How does a small helical protein grip a surface where greasy side chains sit among charges and exposed backbone? It must cover the nonpolar groups while finding partners for the polar groups it cuts off from water. That is the problem facing an 87-residue minibinder against 3-hydroxyacyl-ACP dehydratase from Bacteroidota.

Target sequence: MNDFYSIEYLLREPNSFSCKIAFNTQHDIFKGHFPSQPVVPGVCMMQMVKELLEQQVDKNLWMRNAGQVKFLQLITPDVQPVINVSWQQEGKELNVNASFKNETADLFKLSGNFETK

Starting binder: SIMEEIVEAIKNMLKKFSEKERESILNQLIELAEKSEKNGTSREDFLKGIIAIGKKFGMKEGSYNQFLAVAQGSYKPFKKFLERVKQ

Modelled complex:
């Protein structure tokens, strides 16, 4: 996703990372959708997890199964969440858990299976 | 793209339903999206409609939330997505 978000910091552990991001509030994705306040679409959050994970493991990934997706609170583009991603590798498969959090709450959760290409 | 991957994930999740049930689920979701766009239905009511269809067919939260991930953005992309799943 071109210019959709920027990384403020990223902290890597062997099988996890934490990443604070800011959305580009002027991005065309946020314009003209619903009549109410713009929100970050769930698919964009899933794409962000995939992109960040690919960067960290230095491999292209394919999402095999989205086992669970949970929308706990809608994310508006002014929120600067921390994304936490952890995984367990089993051969070519990564079993991934990810969350988007603000200072007080979990906003979005994803668990799923990705395969290395 | 993640959209292509989500299409395949939804197809796999729907395999637990009969072919007739899958067609009914997808057609009802497409009809909901078309009606919601024409009527200017709020995001909240649109998403509630998706949940209601999911529950009607016995989907658990994890299953119907996959449709919600696509639908949060807009009616038209969601309809286009459903048509791809249907193929």
């Amino acid at each position: 996703m071109n210019d959709f978000y920027s990384i403020e910091y990223l902290l890597r552990e062997p099988n996890s990372f934490s990443c604070k991001i800011a959305f580009n509030t002027q991005h065309d994705i946020f314009k003209g959708h619903f009549p109410s306040q713009p929100v970050v679409p769930g698919v964009c959050m899933m794409q962000m997890v995939k992109e960040l994970l690919e960067q960290q493991v230095d491999k292209n990934l394919w999402m095999r199964n989205a086992g669970q997706v949970k929308f706990l609170q809608l994310i508006t583009p002014d929120v600067q969440p921390v994304i936490n991603v952890s995984w367990q590798q089993e051969g070519k498969e990564l079993n991934v858990n990810a969350s988007f959090k603000n200072e007080t709450a979990d906003l979005f959760k994803l668990s799923g299976n990705f395969e290395t290409k | 793209s993640i959209m292509e991957e989500i299409v395949e994930a939804i197809k796999n999740m729907l395999k637990k339903f009969s072919e007739k049930e899958r067609e009914s689920i997808l057609n009802q979701l497409i009809e909901l999206a078309e009606k919601s766009e024409k009527n200017g239905t709020s995001r909240e009511d649109f998403l509630k409609g998706i949940i209601a269809i999911g529950k009607k067919f016995g989907m658990k939260e994890g299953s119907y939330n996959q449709f919600l991930a696509v639908a949060q953005g807009s009616y038209k992309p969601f309809k286009k997505f459903l048509e791809r799943v249907k193929q």

Every structure here is computed, and every verdict on binding is a prediction drawn from a modelled interface, not a measurement. Each trial replaces binder residues in the running best, initially the starting design.

## Trial 1

Problem: What follows from changing isoleucine 2 to threonine, valine 70 to phenylalanine and tyrosine 75 to histidine? Ile2 lies against target Met46, Gln47, Lys50 and Met63, Val70 against target Val43, and Tyr75 against target Phe34.

Solution: The variant is expected to be a weaker binder and is set aside. It has no reliable modelled placement, so contacts cannot apportion the blame.

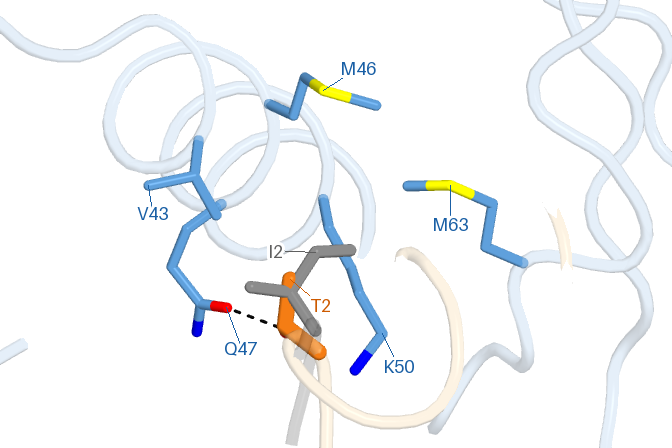
Isoleucine 2 to threonine near target Met46, Gln47, Lys50 and Met63, with the old side chain gray, the new one orange and target residues blue. Dashes in these pictures mark polar contacts in a single prediction; a bond that most other predictions lack is treated as absent in the text.

## Trial 2

Problem: Binder Ser74, in a loop, rests on target His33. What does changing serine 74 to glycine do?

Solution: It is expected to help and is carried forward. Gly74 only grazes target His33 and Phe34, but binder Arg43 gains contacts with target Gln37, and binder Gln72 with target Pro41. A more flexible loop may let these residues settle.

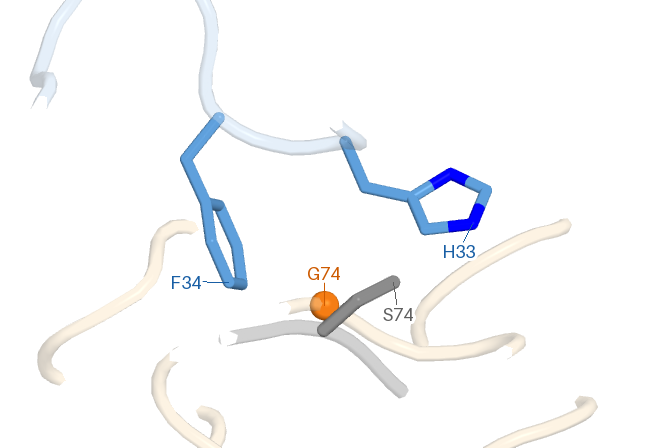
Serine 74 to glycine beside target His33 and Phe34.

## Trial 3

Problem: Binder Glu5, in helix 1, forms a salt bridge with target Lys50 and touches Trp62 and Met63; binder Tyr75 meets target His33 and Phe34. What if glutamate 5 goes to alanine and tyrosine 75 to isoleucine?

Solution: A far weaker binder is expected, and neither replacement stays. Ala5 retains only target Met63, and Ile75 only Phe34. The lost charge pair is a plausible cause, though it is not tested alone.

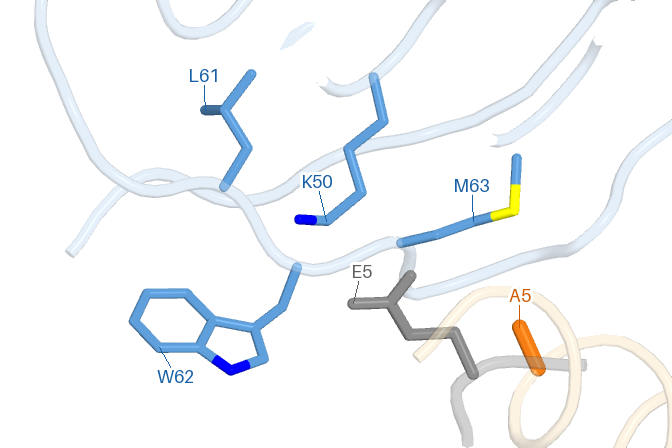
Glutamate 5 to alanine near target Lys50, Trp62 and Met63.

## Trial 4

Problem: How about glutamate 5 to aspartate with arginine 43 to leucine? Glu5 pairs with target Lys50, while Arg43, in helix 3, lies on target Phe34 and Val39 and hydrogen-bonds to Gln37.

Solution: The pair is expected to help greatly and joins the running best. Asp5 keeps the salt bridge and bonds to the backbone of target Met63. Leu43 gives up target Gln37 but still covers Phe34 and Val39. Either replacement could supply the gain.

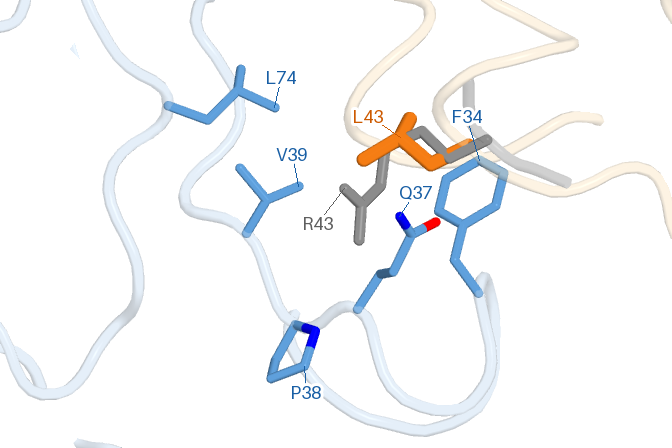
Arginine 43 to leucine near target Phe34, Gln37 and Val39.

## Trial 5

Problem: Binder Ser36, in helix 2, has no lasting target contact, whereas Leu43 covers target Phe34 and Val39. What comes of serine 36 to alanine with leucine 43 to arginine?

Solution: These are expected to hurt, so both are dropped. Arg43 bonds to the backbone of target Gln37, but binder Ala69 loses its backbone hydrogen bond to target Gly42. Such losses elsewhere may outweigh the new bond.

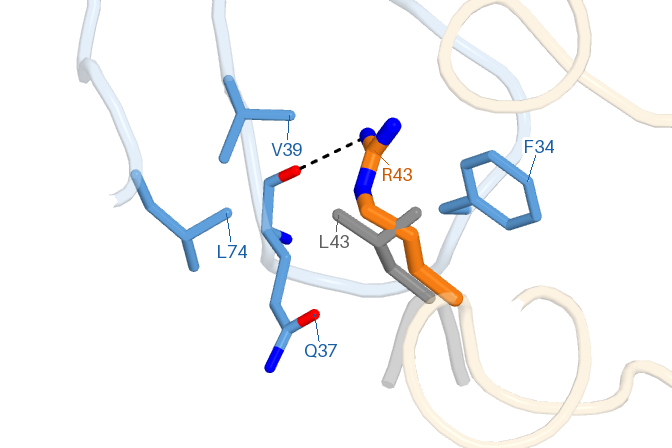
Leucine 43 to arginine near target Phe34, Gln37 and Val39.

## Trial 6

Problem: In helix 4, binder Leu68 and Gln72 touch target Phe71, and Gln72 also meets target Pro41 and bonds to the Gly42 backbone. Do leucine 68 to valine and glutamine 72 to glutamate matter?

Solution: Predicted binding is about level, and the running best stands. Both new residues keep those contacts, perhaps because valine remains nonpolar and glutamate resembles glutamine in shape.

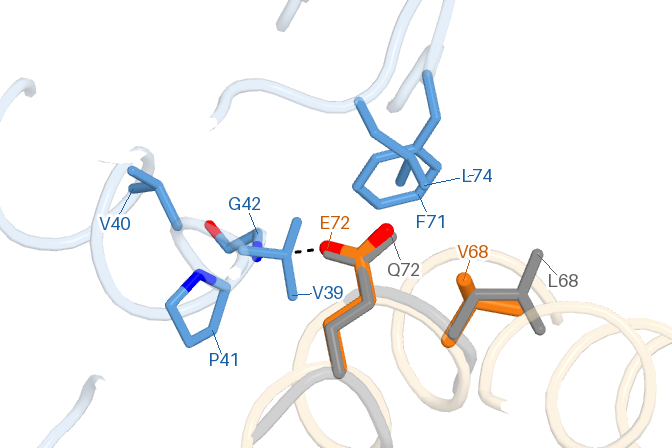
Leucine 68 to valine and glutamine 72 to glutamate near target Pro41, Gly42 and Phe71.

## Trial 7

Problem: With binder Leu43 on target Phe34 and Val39, how does leucine 43 to glutamine fare?

Solution: A weaker binder is expected, so leucine stays. Gln43 touches only Phe34, and the bond from binder Ala69 to target Gly42 disappears again. A polar amide probably covers this nonpolar patch less well.

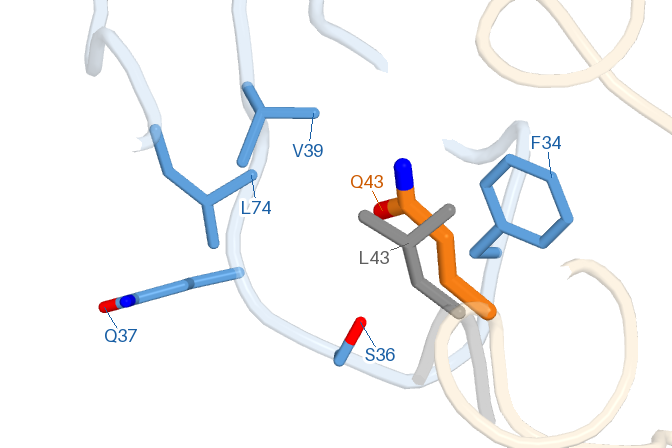
Leucine 43 to glutamine near target Phe34 and Val39.

## Trial 8

Problem: Binder Ala9, in helix 1, touches target Ala66. What happens on enlarging alanine 9 to valine?

Solution: This is expected to be a stronger binder and becomes the running best. Val9 rests on target Asn65 instead. Its branched side chain may fit better against this strand.

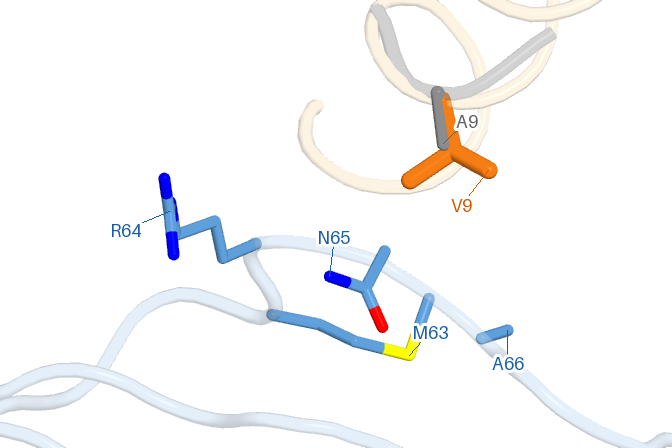
Alanine 9 to valine beside target Asn65 and Ala66.

## Trial 9

Problem: What about methionine 13 to aspartate and alanine 69 to glycine? Met13 makes no consistent target contact. Ala69 touches target Gly42 and Phe71 and bonds backbone to backbone with Gly42 and Val43.

Solution: Little change is expected, and neither is kept. Gly69 loses the packing but holds both hydrogen bonds, which need no side chain and may explain the tolerance.

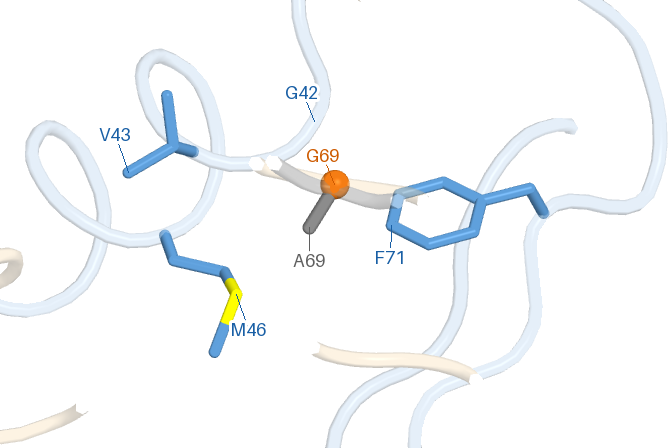
Alanine 69 to glycine near target Gly42, Val43 and Phe71.

## Trial 10

Problem: Binder Val70 touches target Val43, binder Gln72 engages target Pro41, Gly42 and Phe71, and binder Gly74 brushes target Phe34. What results from valine 70 to leucine, glutamine 72 to glycine and glycine 74 to isoleucine?

Solution: Together they are expected to hurt badly and are discarded. No dependable bound arrangement emerges. Added bulk, lost glutamine contacts or a stiffer loop could each contribute.

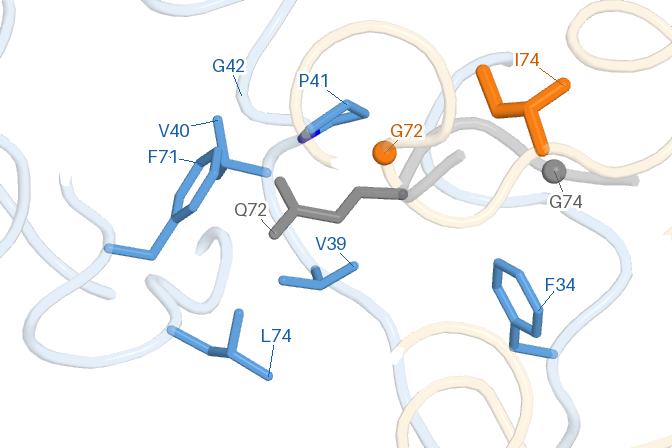
Glutamine 72 to glycine and glycine 74 to isoleucine, overlaid on the earlier design's pose near target Phe34, Pro41 and Phe71.

## Trial 11

Problem: Binder Leu43 now touches target Phe34, Gln37 and Val39. What does leucine 43 to arginine do alone?

Solution: It is expected to hurt, and leucine remains. Arg43 reaches target Phe34, Val39 and Leu74, but binder Ala69 again loses its bond to target Gly42. In this background, the longer side chain may disturb the seating of helix 4.

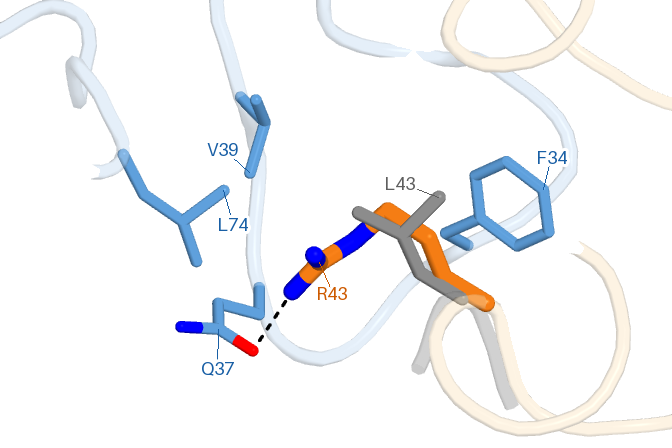
Leucine 43 to arginine near target Phe34, Val39 and Leu74.

## Trial 12

Problem: Binder Val70 sits against target Val43. How does valine 70 to phenylalanine fare by itself?

Solution: The variant is expected to be a far weaker binder and is dropped. Phe70 still touches Val43, so the contacts do not explain the loss. The ring may be too bulky, which would also fit trial 1.

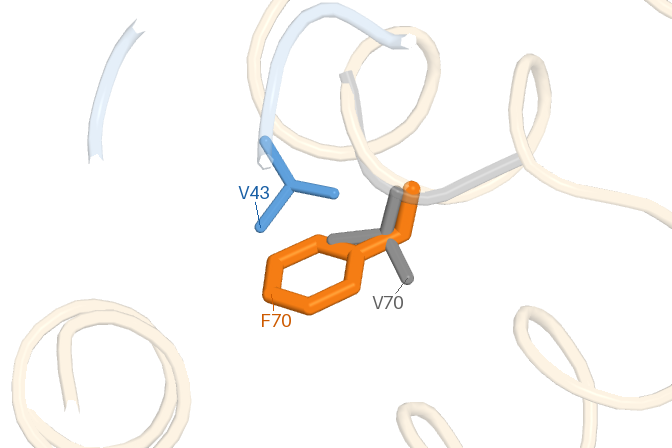
Valine 70 to phenylalanine beside target Val43.

## Trial 13

Problem: What if leucine 43 goes to arginine, glycine 62 to serine and glycine 73 to leucine? Leu43 touches target Phe34, Gln37 and Val39. In helix 4, Gly62 has no regular target partner and Gly73 just skims target Pro41.

Solution: A stronger binder is expected, and all three enter the running best. Ser62 meets target Gly67 and Gln68, Leu73 covers target Pro41 and Val43, and Arg43 keeps target Phe34 and Val39. Since arginine alone is expected to hurt, the gain probably comes from new packing at one or both former glycines.

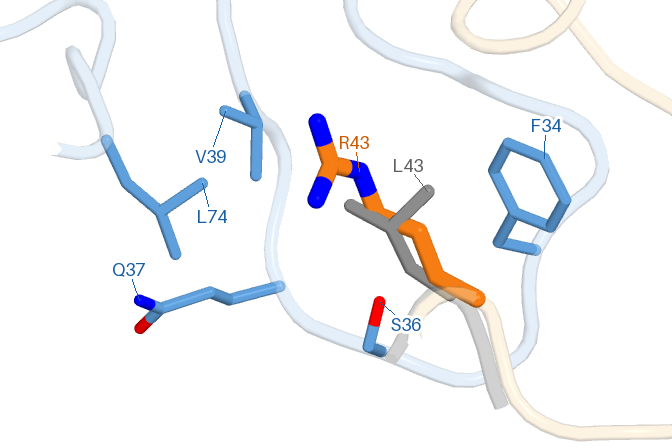
Leucine 43 to arginine near target Phe34, Gln37 and Val39.

## Trial 14

Problem: Binder Met3, in helix 1, scarcely reaches target Val43. What is the effect of methionine 3 to phenylalanine?

Solution: Expected binding hardly moves, so methionine stays. Phe3 only brushes target Gln47, suggesting a position at the fringe of the interface.

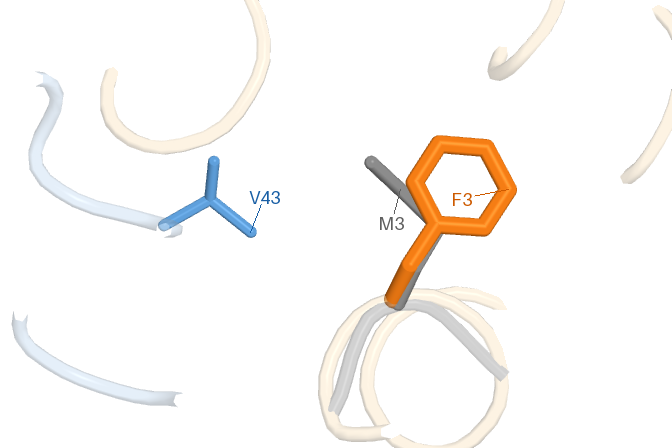
Methionine 3 to phenylalanine near target Val43.

## Trial 15

Problem: Binder Ile6 leans on target Met46. What does changing isoleucine 6 to leucine bring?

Solution: The replacement is predicted to be roughly neutral and is not kept. Leu6 adds target Met63, while binder Ser62 loses target Gly67 and Gln68. Gains and losses may cancel.

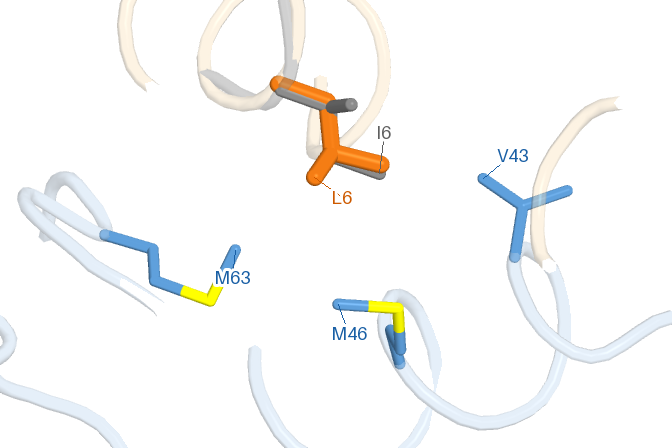
Isoleucine 6 to leucine near target Met46 and Met63.

## Trial 16

Problem: Binder Arg43 lies on target Phe34 and Val39. With binder Ser62 and Leu73 present, what does arginine 43 to leucine do?

Solution: No appreciable change is expected, and arginine stays. Leu43 touches the same two residues, and the bond from binder Ala69 to target Gly42 does not return. Leucine's earlier advantage seems to depend on the surrounding interface.

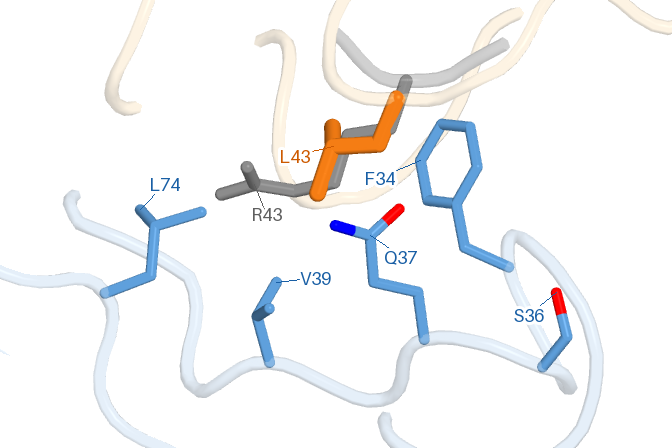
Arginine 43 to leucine near target Phe34 and Val39.

## What the predictions favor

The overall best is the design from trial 13: SIMEDIVEVIKNMLKKFSEKERESILNQLIELAEKSEKNGTSREDFLKGIIAIGKKFGMKESSYNQFLAVAQLGYKPFKKFLERVKQ

It is expected to be a far stronger binder than the start. It carries glutamate 5 to aspartate, alanine 9 to valine, glycine 62 to serine, glycine 73 to leucine and serine 74 to glycine.

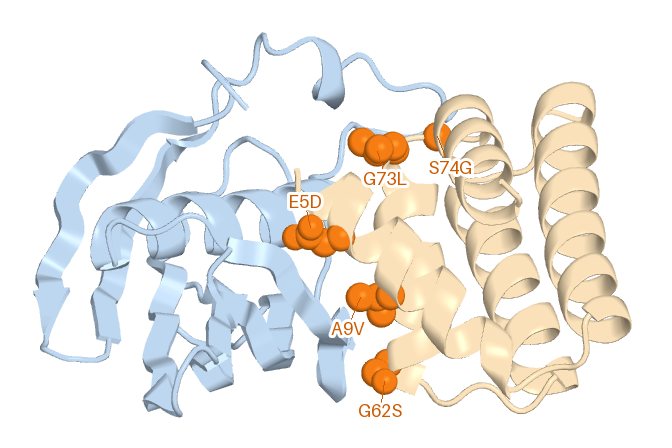
The final complex, with the target pale blue, the binder pale orange and side chains that differ from the start as orange spheres.

On helix 1, the predictions favor an acidic residue at position 5 facing target Lys50, flanked by aliphatic side chains: Ile2 and either isoleucine or leucine at 6 against target Met46, and Val9 against target Asn65.

Helix 4 supplies hydrogen bonds to the target backbone, from binder Asn65, Ala69 and Gln72 to target Val69, Val43 and Gly42 respectively. The favored design adds packing from Ser62 and Leu73, keeps an aliphatic residue at 68 against target Phe71, and follows the helix with Gly74. Binder Phe46, Tyr75 and position 43 cover target Phe34. At 43, leucine matches or beats arginine, depending on its surroundings.

The predictions argue against phenylalanine at binder position 70 and glutamine at 43. With less certainty, because these changes come only in combination, they also discourage removing the charge at 5, making position 2 polar, stripping the side chain from 72 or adding bulk at 74.